Scientist: The target is a Halobacterial output domain-containing protein from Halobaculum.

Target sequence: MSEAVWCGDTEPCVEIVSAVSEATGLPSTRLPPLQRSVDVDALEALVSGDASSSLRIEFEYAGVVVSVGRDGVIALDSVDE

Starting nanobody, numbered sequentially along the chain: QVQLQESGGGLVQPGGSLRLSCAASGFTSSILTYGWFRQAPGKEREFVAASTASGRRTNYADSVKGRFTISTDNAKNTVYLQMNSLNSGDTAVYYCAAARNYLFKPYLEELYDYWGQGTQVTVSS

Colleague: All the structures and changes in binding here are predicted, not measured.

Scientist: The first trial is K105N. In the binder's CDR3 loop, K105 hydrogen-bonds to the backbone of target R70 and rests against G72. Would the variant outcompete the starting nanobody?

Colleague: No, it is predicted to lose badly, so the start remains the parent sequence. No reliable bound structure emerges. Asparagine is shorter and uncharged, and probably cannot reach that backbone.

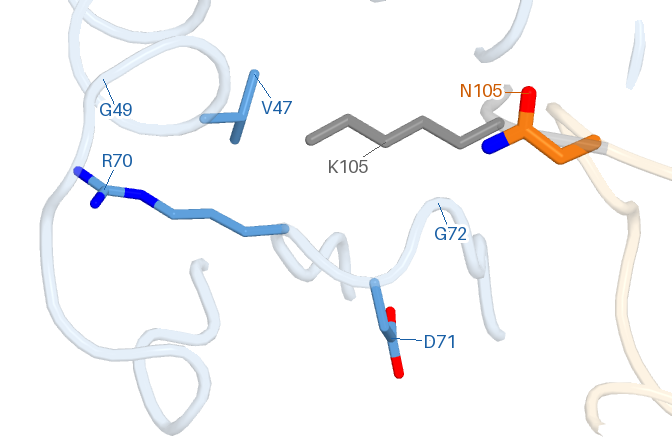
K105N near target R70 and G72, with the old side chain gray, the new one orange and target residues blue. Throughout, dashed lines are the polar contacts of just the one model drawn; the text goes by what most predictions agree on, which may be fewer bonds.

Scientist: Binder L103, also in CDR3, lies against V73 in a target strand. What's the verdict on L103E?

Colleague: Unfavourable, with far weaker predicted binding. The nanobody's placement becomes uncertain. A carboxylate is costly to strip of water, and a valine neighbour probably offers little in return.

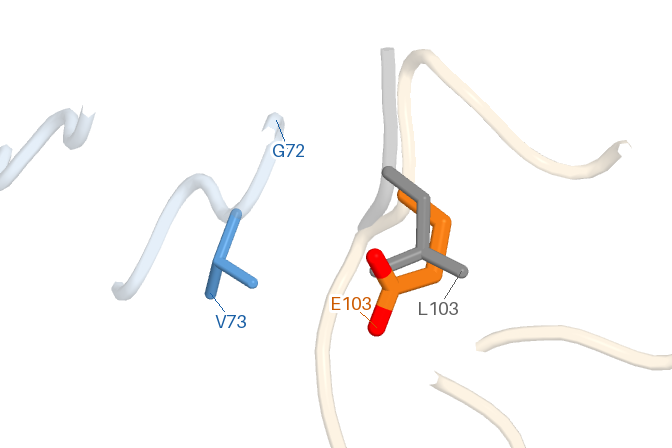
L103E beside target G72 and V73.

Scientist: In the binder's CDR2, R56 hydrogen-bonds to target S21 and touches E22. Should I prioritize R56L when choosing which binders to make?

Colleague: No particular reason; computed binding is about unchanged, and R56 stays. Leucine sits against S18 and E22 on the target helix, perhaps making up for the lost hydrogen bond.

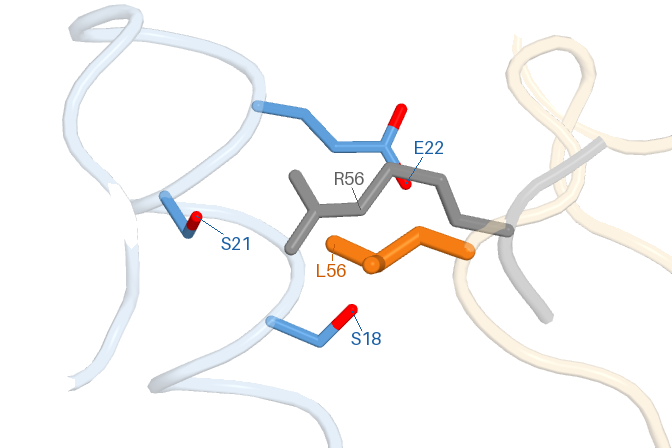
R56L with target S18, S21 and E22.

Scientist: Nearby, binder S54 hydrogen-bonds to target E22. Is the S54T variant a poorer binder than the parent sequence?

Colleague: No, it is modelled as roughly equivalent, and serine is retained. Threonine keeps the bond, and both it and binder T52 now press against E22. The shared hydroxyl seems to do the same job in either residue.

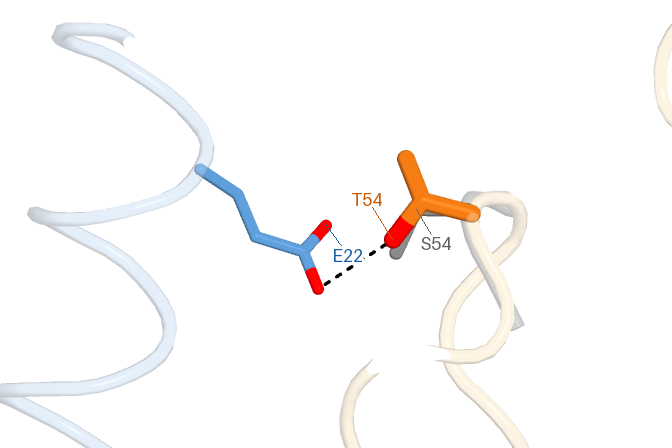
S54T next to target E22.

Scientist: In CDR3, F104 nestles among target P12, E15, V47, G72 and I74, and its backbone hydrogen-bonds to that of G72. Suppose someone swaps in F104Q. Would that be an upgrade?

Colleague: No, a large predicted downgrade, with no dependable picture of the complex. A flexible polar amide probably cannot replace a ring lodged between the target's helices and strands.

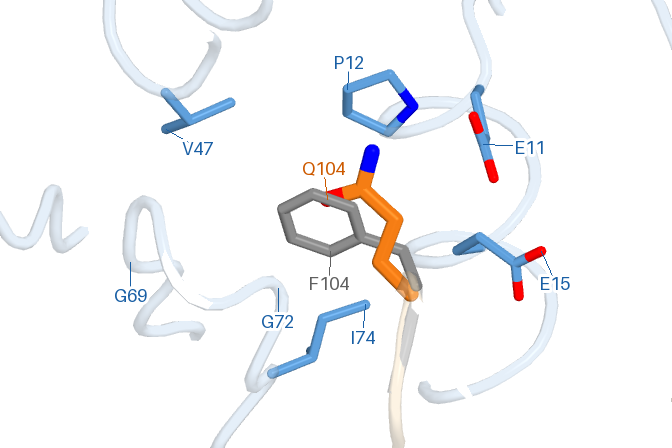
F104Q among target P12, E15, V47, G72 and I74.

Scientist: F104G removes the side chain from that same pocket. Would this variant outcompete the parent sequence?

Colleague: No, it is expected to lose by a wide margin, and its contacts cannot be assigned. Glycine could still form the backbone bond in principle, but it likely leaves the pocket empty and the loop looser.

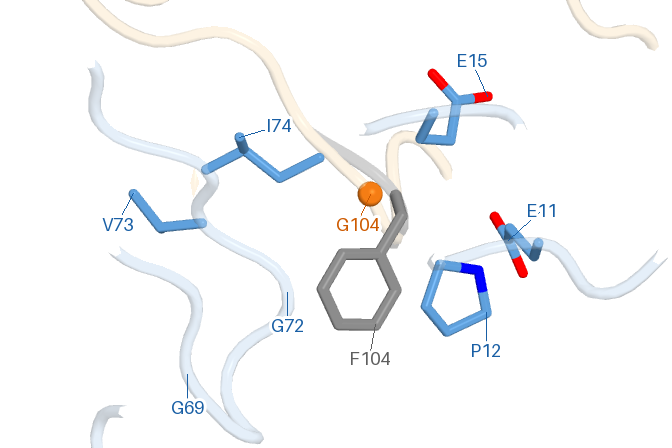
F104G with target P12, E15, G72 and I74.

Scientist: Binder Y102, in CDR3, touches target A19, E22 and L76 and pairs backbone to backbone with I74. What's the verdict on Y102K?

Colleague: Unfavourable: predicted binding weakens, and the bound arrangement is unresolved. Lysine might seem to suit the acidic E22, but it presumably lacks the broad face needed to cover A19 and L76.

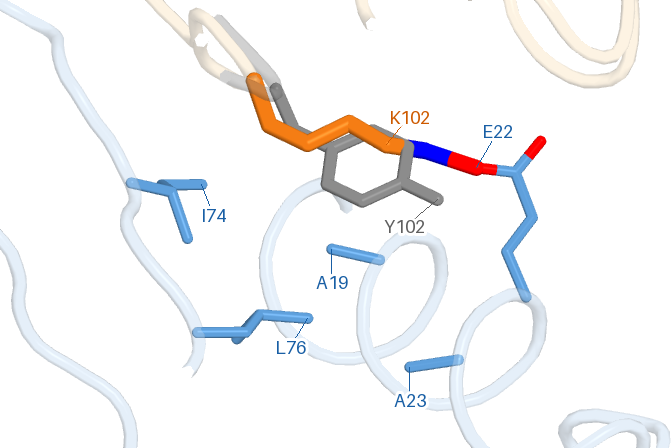
Y102K near target A19, E22, I74 and L76.

Scientist: Back to binder F104, whose ring contacts target P12, V47 and I74. Should I prioritize F104N?

Colleague: No, deprioritize it; computed binding falls steeply. There is no trustworthy structure to inspect, but as with glutamine, a smaller polar side chain appears ill suited to this largely nonpolar pocket.

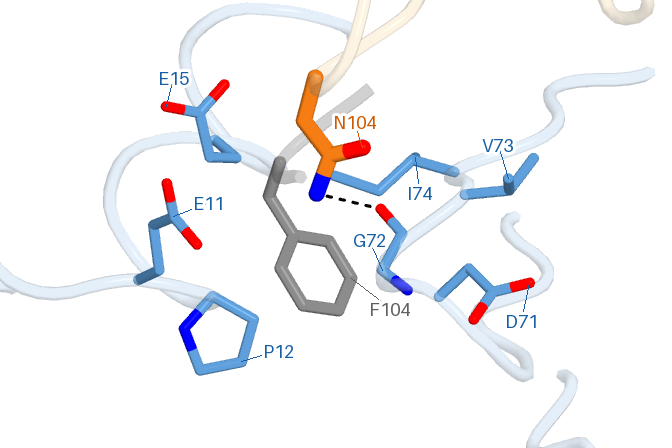
F104N beside target P12, E15, G72 and I74.

Scientist: K105R changes the binder lysine that meets target G72 and the R70 backbone. Is that variant a poorer binder than the parent sequence?

Colleague: No, it is predicted to bind better, and it becomes the parent sequence. Arginine keeps those contacts and adds hydrogen bonds to the backbones of target V47 and G49, while binder F104 gains contact with target V68. The guanidinium group can donate hydrogen bonds in several directions, which probably lets it bridge carbonyls that lysine cannot span.

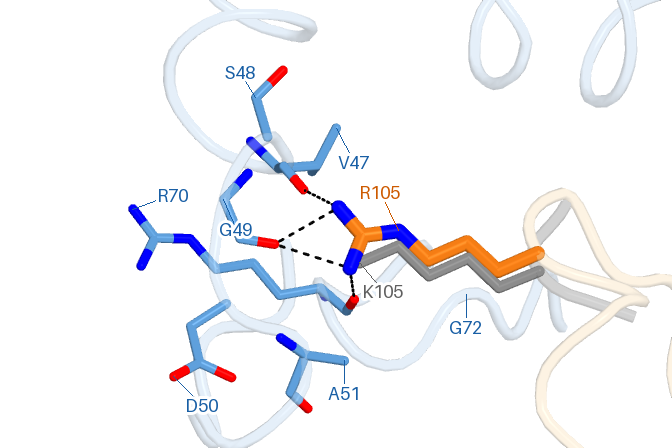
K105R with target V47, G49, R70 and G72.

Scientist: Binder E110, in CDR3, makes no lasting contact with the target. Would swapping in E110R be an upgrade?

Colleague: No, a severe downgrade in the predictions, with no well-defined complex. Direct contacts don't explain it. Reversing the charge might disturb the loop's own shape, but that is conjecture.

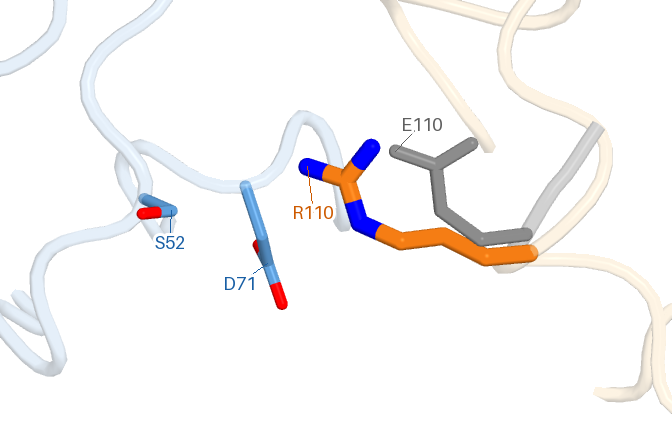
E110R with target S52 and D71.

Scientist: In the parent sequence, binder Y102 now hydrogen-bonds to target E22, alongside its contacts with A19, I74 and L76. Would Y102L outcompete it?

Colleague: No, it is predicted to fall far behind, and it has no convincing placement on the target. Hydrophobicity alone seems insufficient, since leucine supplies neither the flat ring nor the hydroxyl.

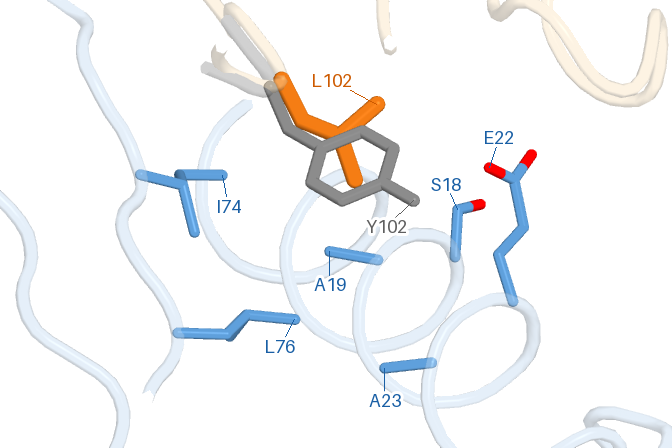
Y102L near target A19, E22, I74 and L76.

Scientist: And the verdict on Y102V, replacing that same tyrosine against target A19, E22 and L76?

Colleague: Strongly unfavourable for modelled binding, again without a reliable structure. Valine favours the extended backbone used in strand pairing, but is probably too short to cover this patch. Together, the lysine, leucine and valine trials suggest that the site prefers tyrosine's shape.

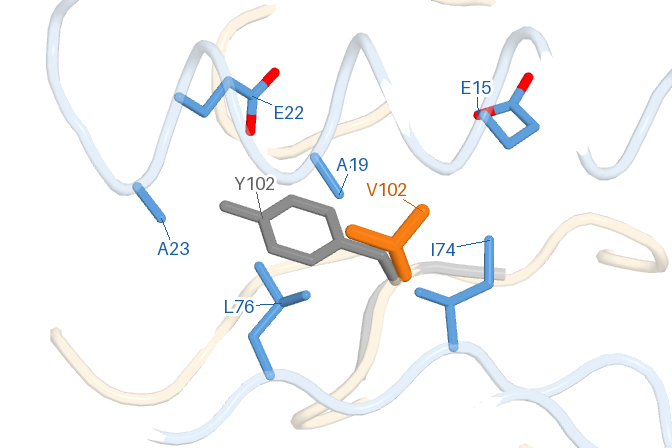
Y102V beside target A19, E22, I74 and L76.

Scientist: Binder F104 now touches target V68 as well as P12, E15, V47, G72 and I74. Should I prioritize F104W?

Colleague: Yes; predicted binding rises, and the mutation joins K105R in the parent sequence. Tryptophan keeps those contacts, reaches target E11 and hydrogen-bonds to the G69 backbone. Its larger ring probably fills the pocket better while offering an NH donor. Elsewhere, binder R56 gains a salt bridge to target E22, while binder Y102 and R105 lose their hydrogen bonds to target E22 and V47, respectively.

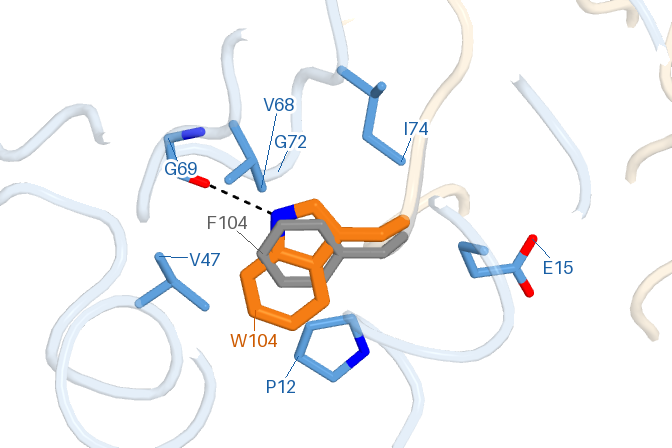
F104W among target P12, E15, V47, V68, G69 and I74.

Scientist: L103Y puts a ring where the binder's leucine rests on target V73. Is this variant a poorer binder than the parent sequence?

Colleague: Yes, it is computed to be poorer. Tyrosine loses V73 and only grazes target E15, G72 and I74. Binder L111 leaves target D71 and G72, and binder R56 loses its salt bridge. Other CDR3 residues pick up target A75, S48 and A51, apparently without compensating. Given the glutamate result too, a moderately sized aliphatic side chain seems to fit best.

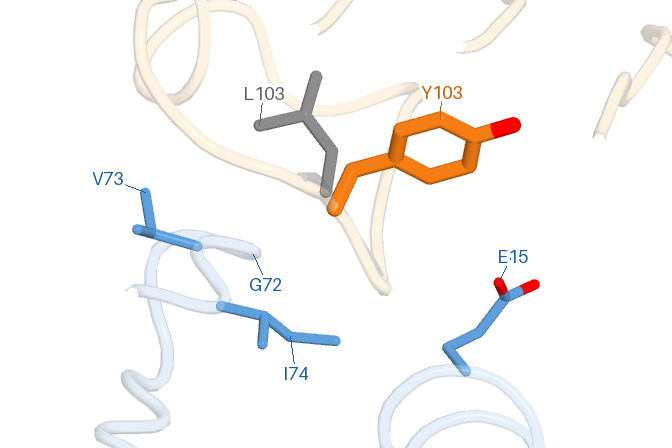
L103Y with target E15, G72, V73 and I74.

Scientist: In CDR2, R57 lies along target E15 and S18 and forms a salt bridge with E15. Suppose someone swaps in R57L. An upgrade?

Colleague: No, a predicted downgrade. Leucine still touches both residues but cannot form the salt bridge. Binder R56 trades its salt bridge with target E22 for a hydrogen bond to the S21 backbone, and binder L103 slips off target V73. The cost may come from these wider shifts rather than from the missing charge alone.

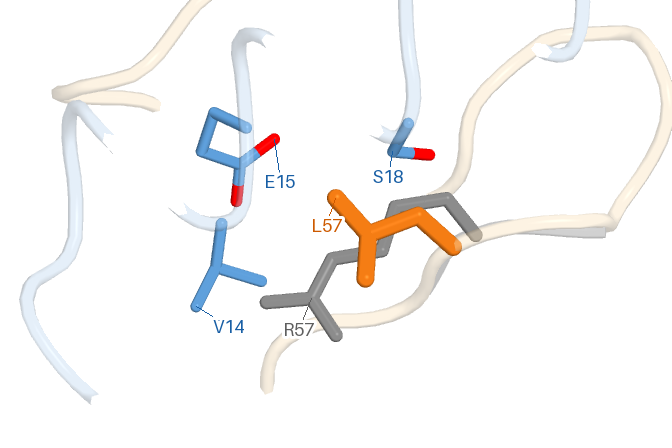
R57L near target V14, E15 and S18.

Scientist: Binder P106, in CDR3, has no consistent contact with the target. Would P106Y outcompete the parent sequence?

Colleague: Yes, the prediction is that it would, so it is carried forward. Tyrosine lies against target E11 and E15 and hydrogen-bonds to E11, although binder W104 loses its contact with target V68. The ring probably extends the interface along the helix, with a hydroxyl that suits the acidic surface.

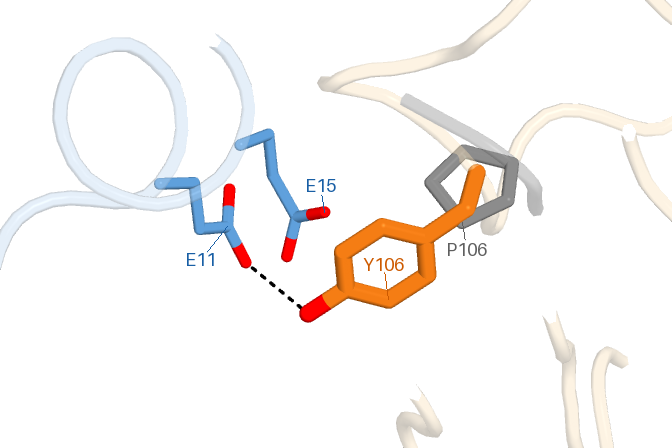
P106Y beside target E11 and E15.

Scientist: Y106N then replaces that tyrosine, which meets target E11 and E15, with a smaller hydrogen-bonding residue. What's the verdict?

Colleague: Unfavourable, with weaker expected binding, so Y106 stays. Asparagine makes no persistent target contact, and binder N59 loses a hydrogen bond to target E15. This suggests that tyrosine's benefit comes from its reach and surface, and not simply from removing proline.

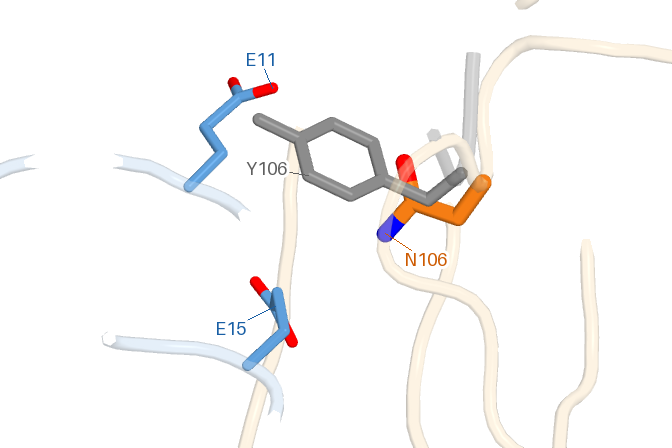
Y106N with target E11 and E15.

Scientist: R57G removes the binder side chain that touches target S18 and pairs with the charge of E15. Should I prioritize it?

Colleague: No particular reason; predicted binding is about the same, and R57 stays. Glycine only brushes S18, but the backbones of binder A53 and S54 gain hydrogen bonds to target E22. Binder R56 now rests against target S21 instead of hydrogen-bonding to it. So the salt bridge looks dispensable: glycine may let CDR2 settle into compensating contacts in a way leucine does not.

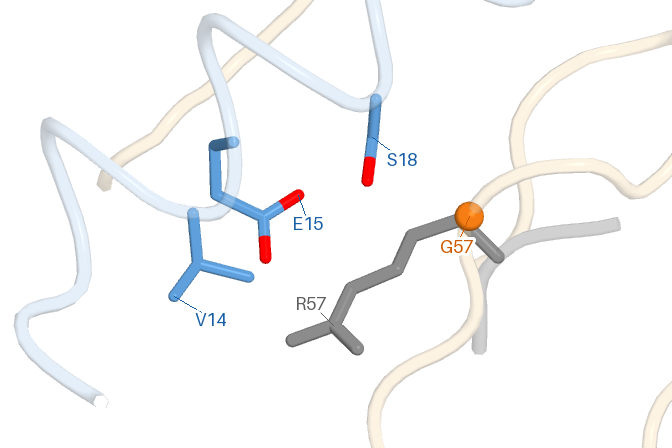
R57G near target V14, E15 and S18.

Scientist: Which design comes out best overall?

Colleague: The F104W/K105R/P106Y variant. It is predicted to bind far better than the starting nanobody, and its interface is modelled with confidence.

Final sequence: QVQLQESGGGLVQPGGSLRLSCAASGFTSSILTYGWFRQAPGKEREFVAASTASGRRTNYADSVKGRFTISTDNAKNTVYLQMNSLNSGDTAVYYCAAARNYLWRYYLEELYDYWGQGTQVTVSS

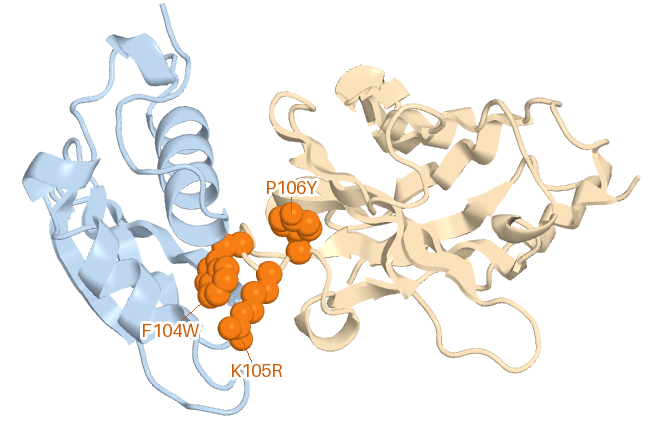
The whole final complex, with the target pale blue, the binder pale orange and the F104W/K105R/P106Y side chains as orange spheres.

Scientist: So what does this target want from a binder?

Colleague: The predictions favour a CDR3 that pairs its backbone with target G72 and I74 and places large side chains around that strand. Binder position 102 prefers tyrosine against target A19, E22 and L76, and 103 prefers leucine on target V73. Position 104 wants a large aromatic in the pocket by target P12, V47 and I74, with tryptophan the best tried. At 105, arginine suits the target backbone at S48, G49 and R70, and at 106, tyrosine reaches target E11 and E15.

CDR2 adds polar contacts to target E15, S21 and E22 and looks more tolerant, although leucine at binder position 57 lowers predicted binding. In CDR3, the predictions argue against lysine or aliphatic residues at 102, glutamate or tyrosine at 103, glycine or polar amides at 104, and asparagine at 105 or 106. They also disfavour turning binder E110 into arginine, a reminder that a residue without lasting target contacts is not necessarily free to change.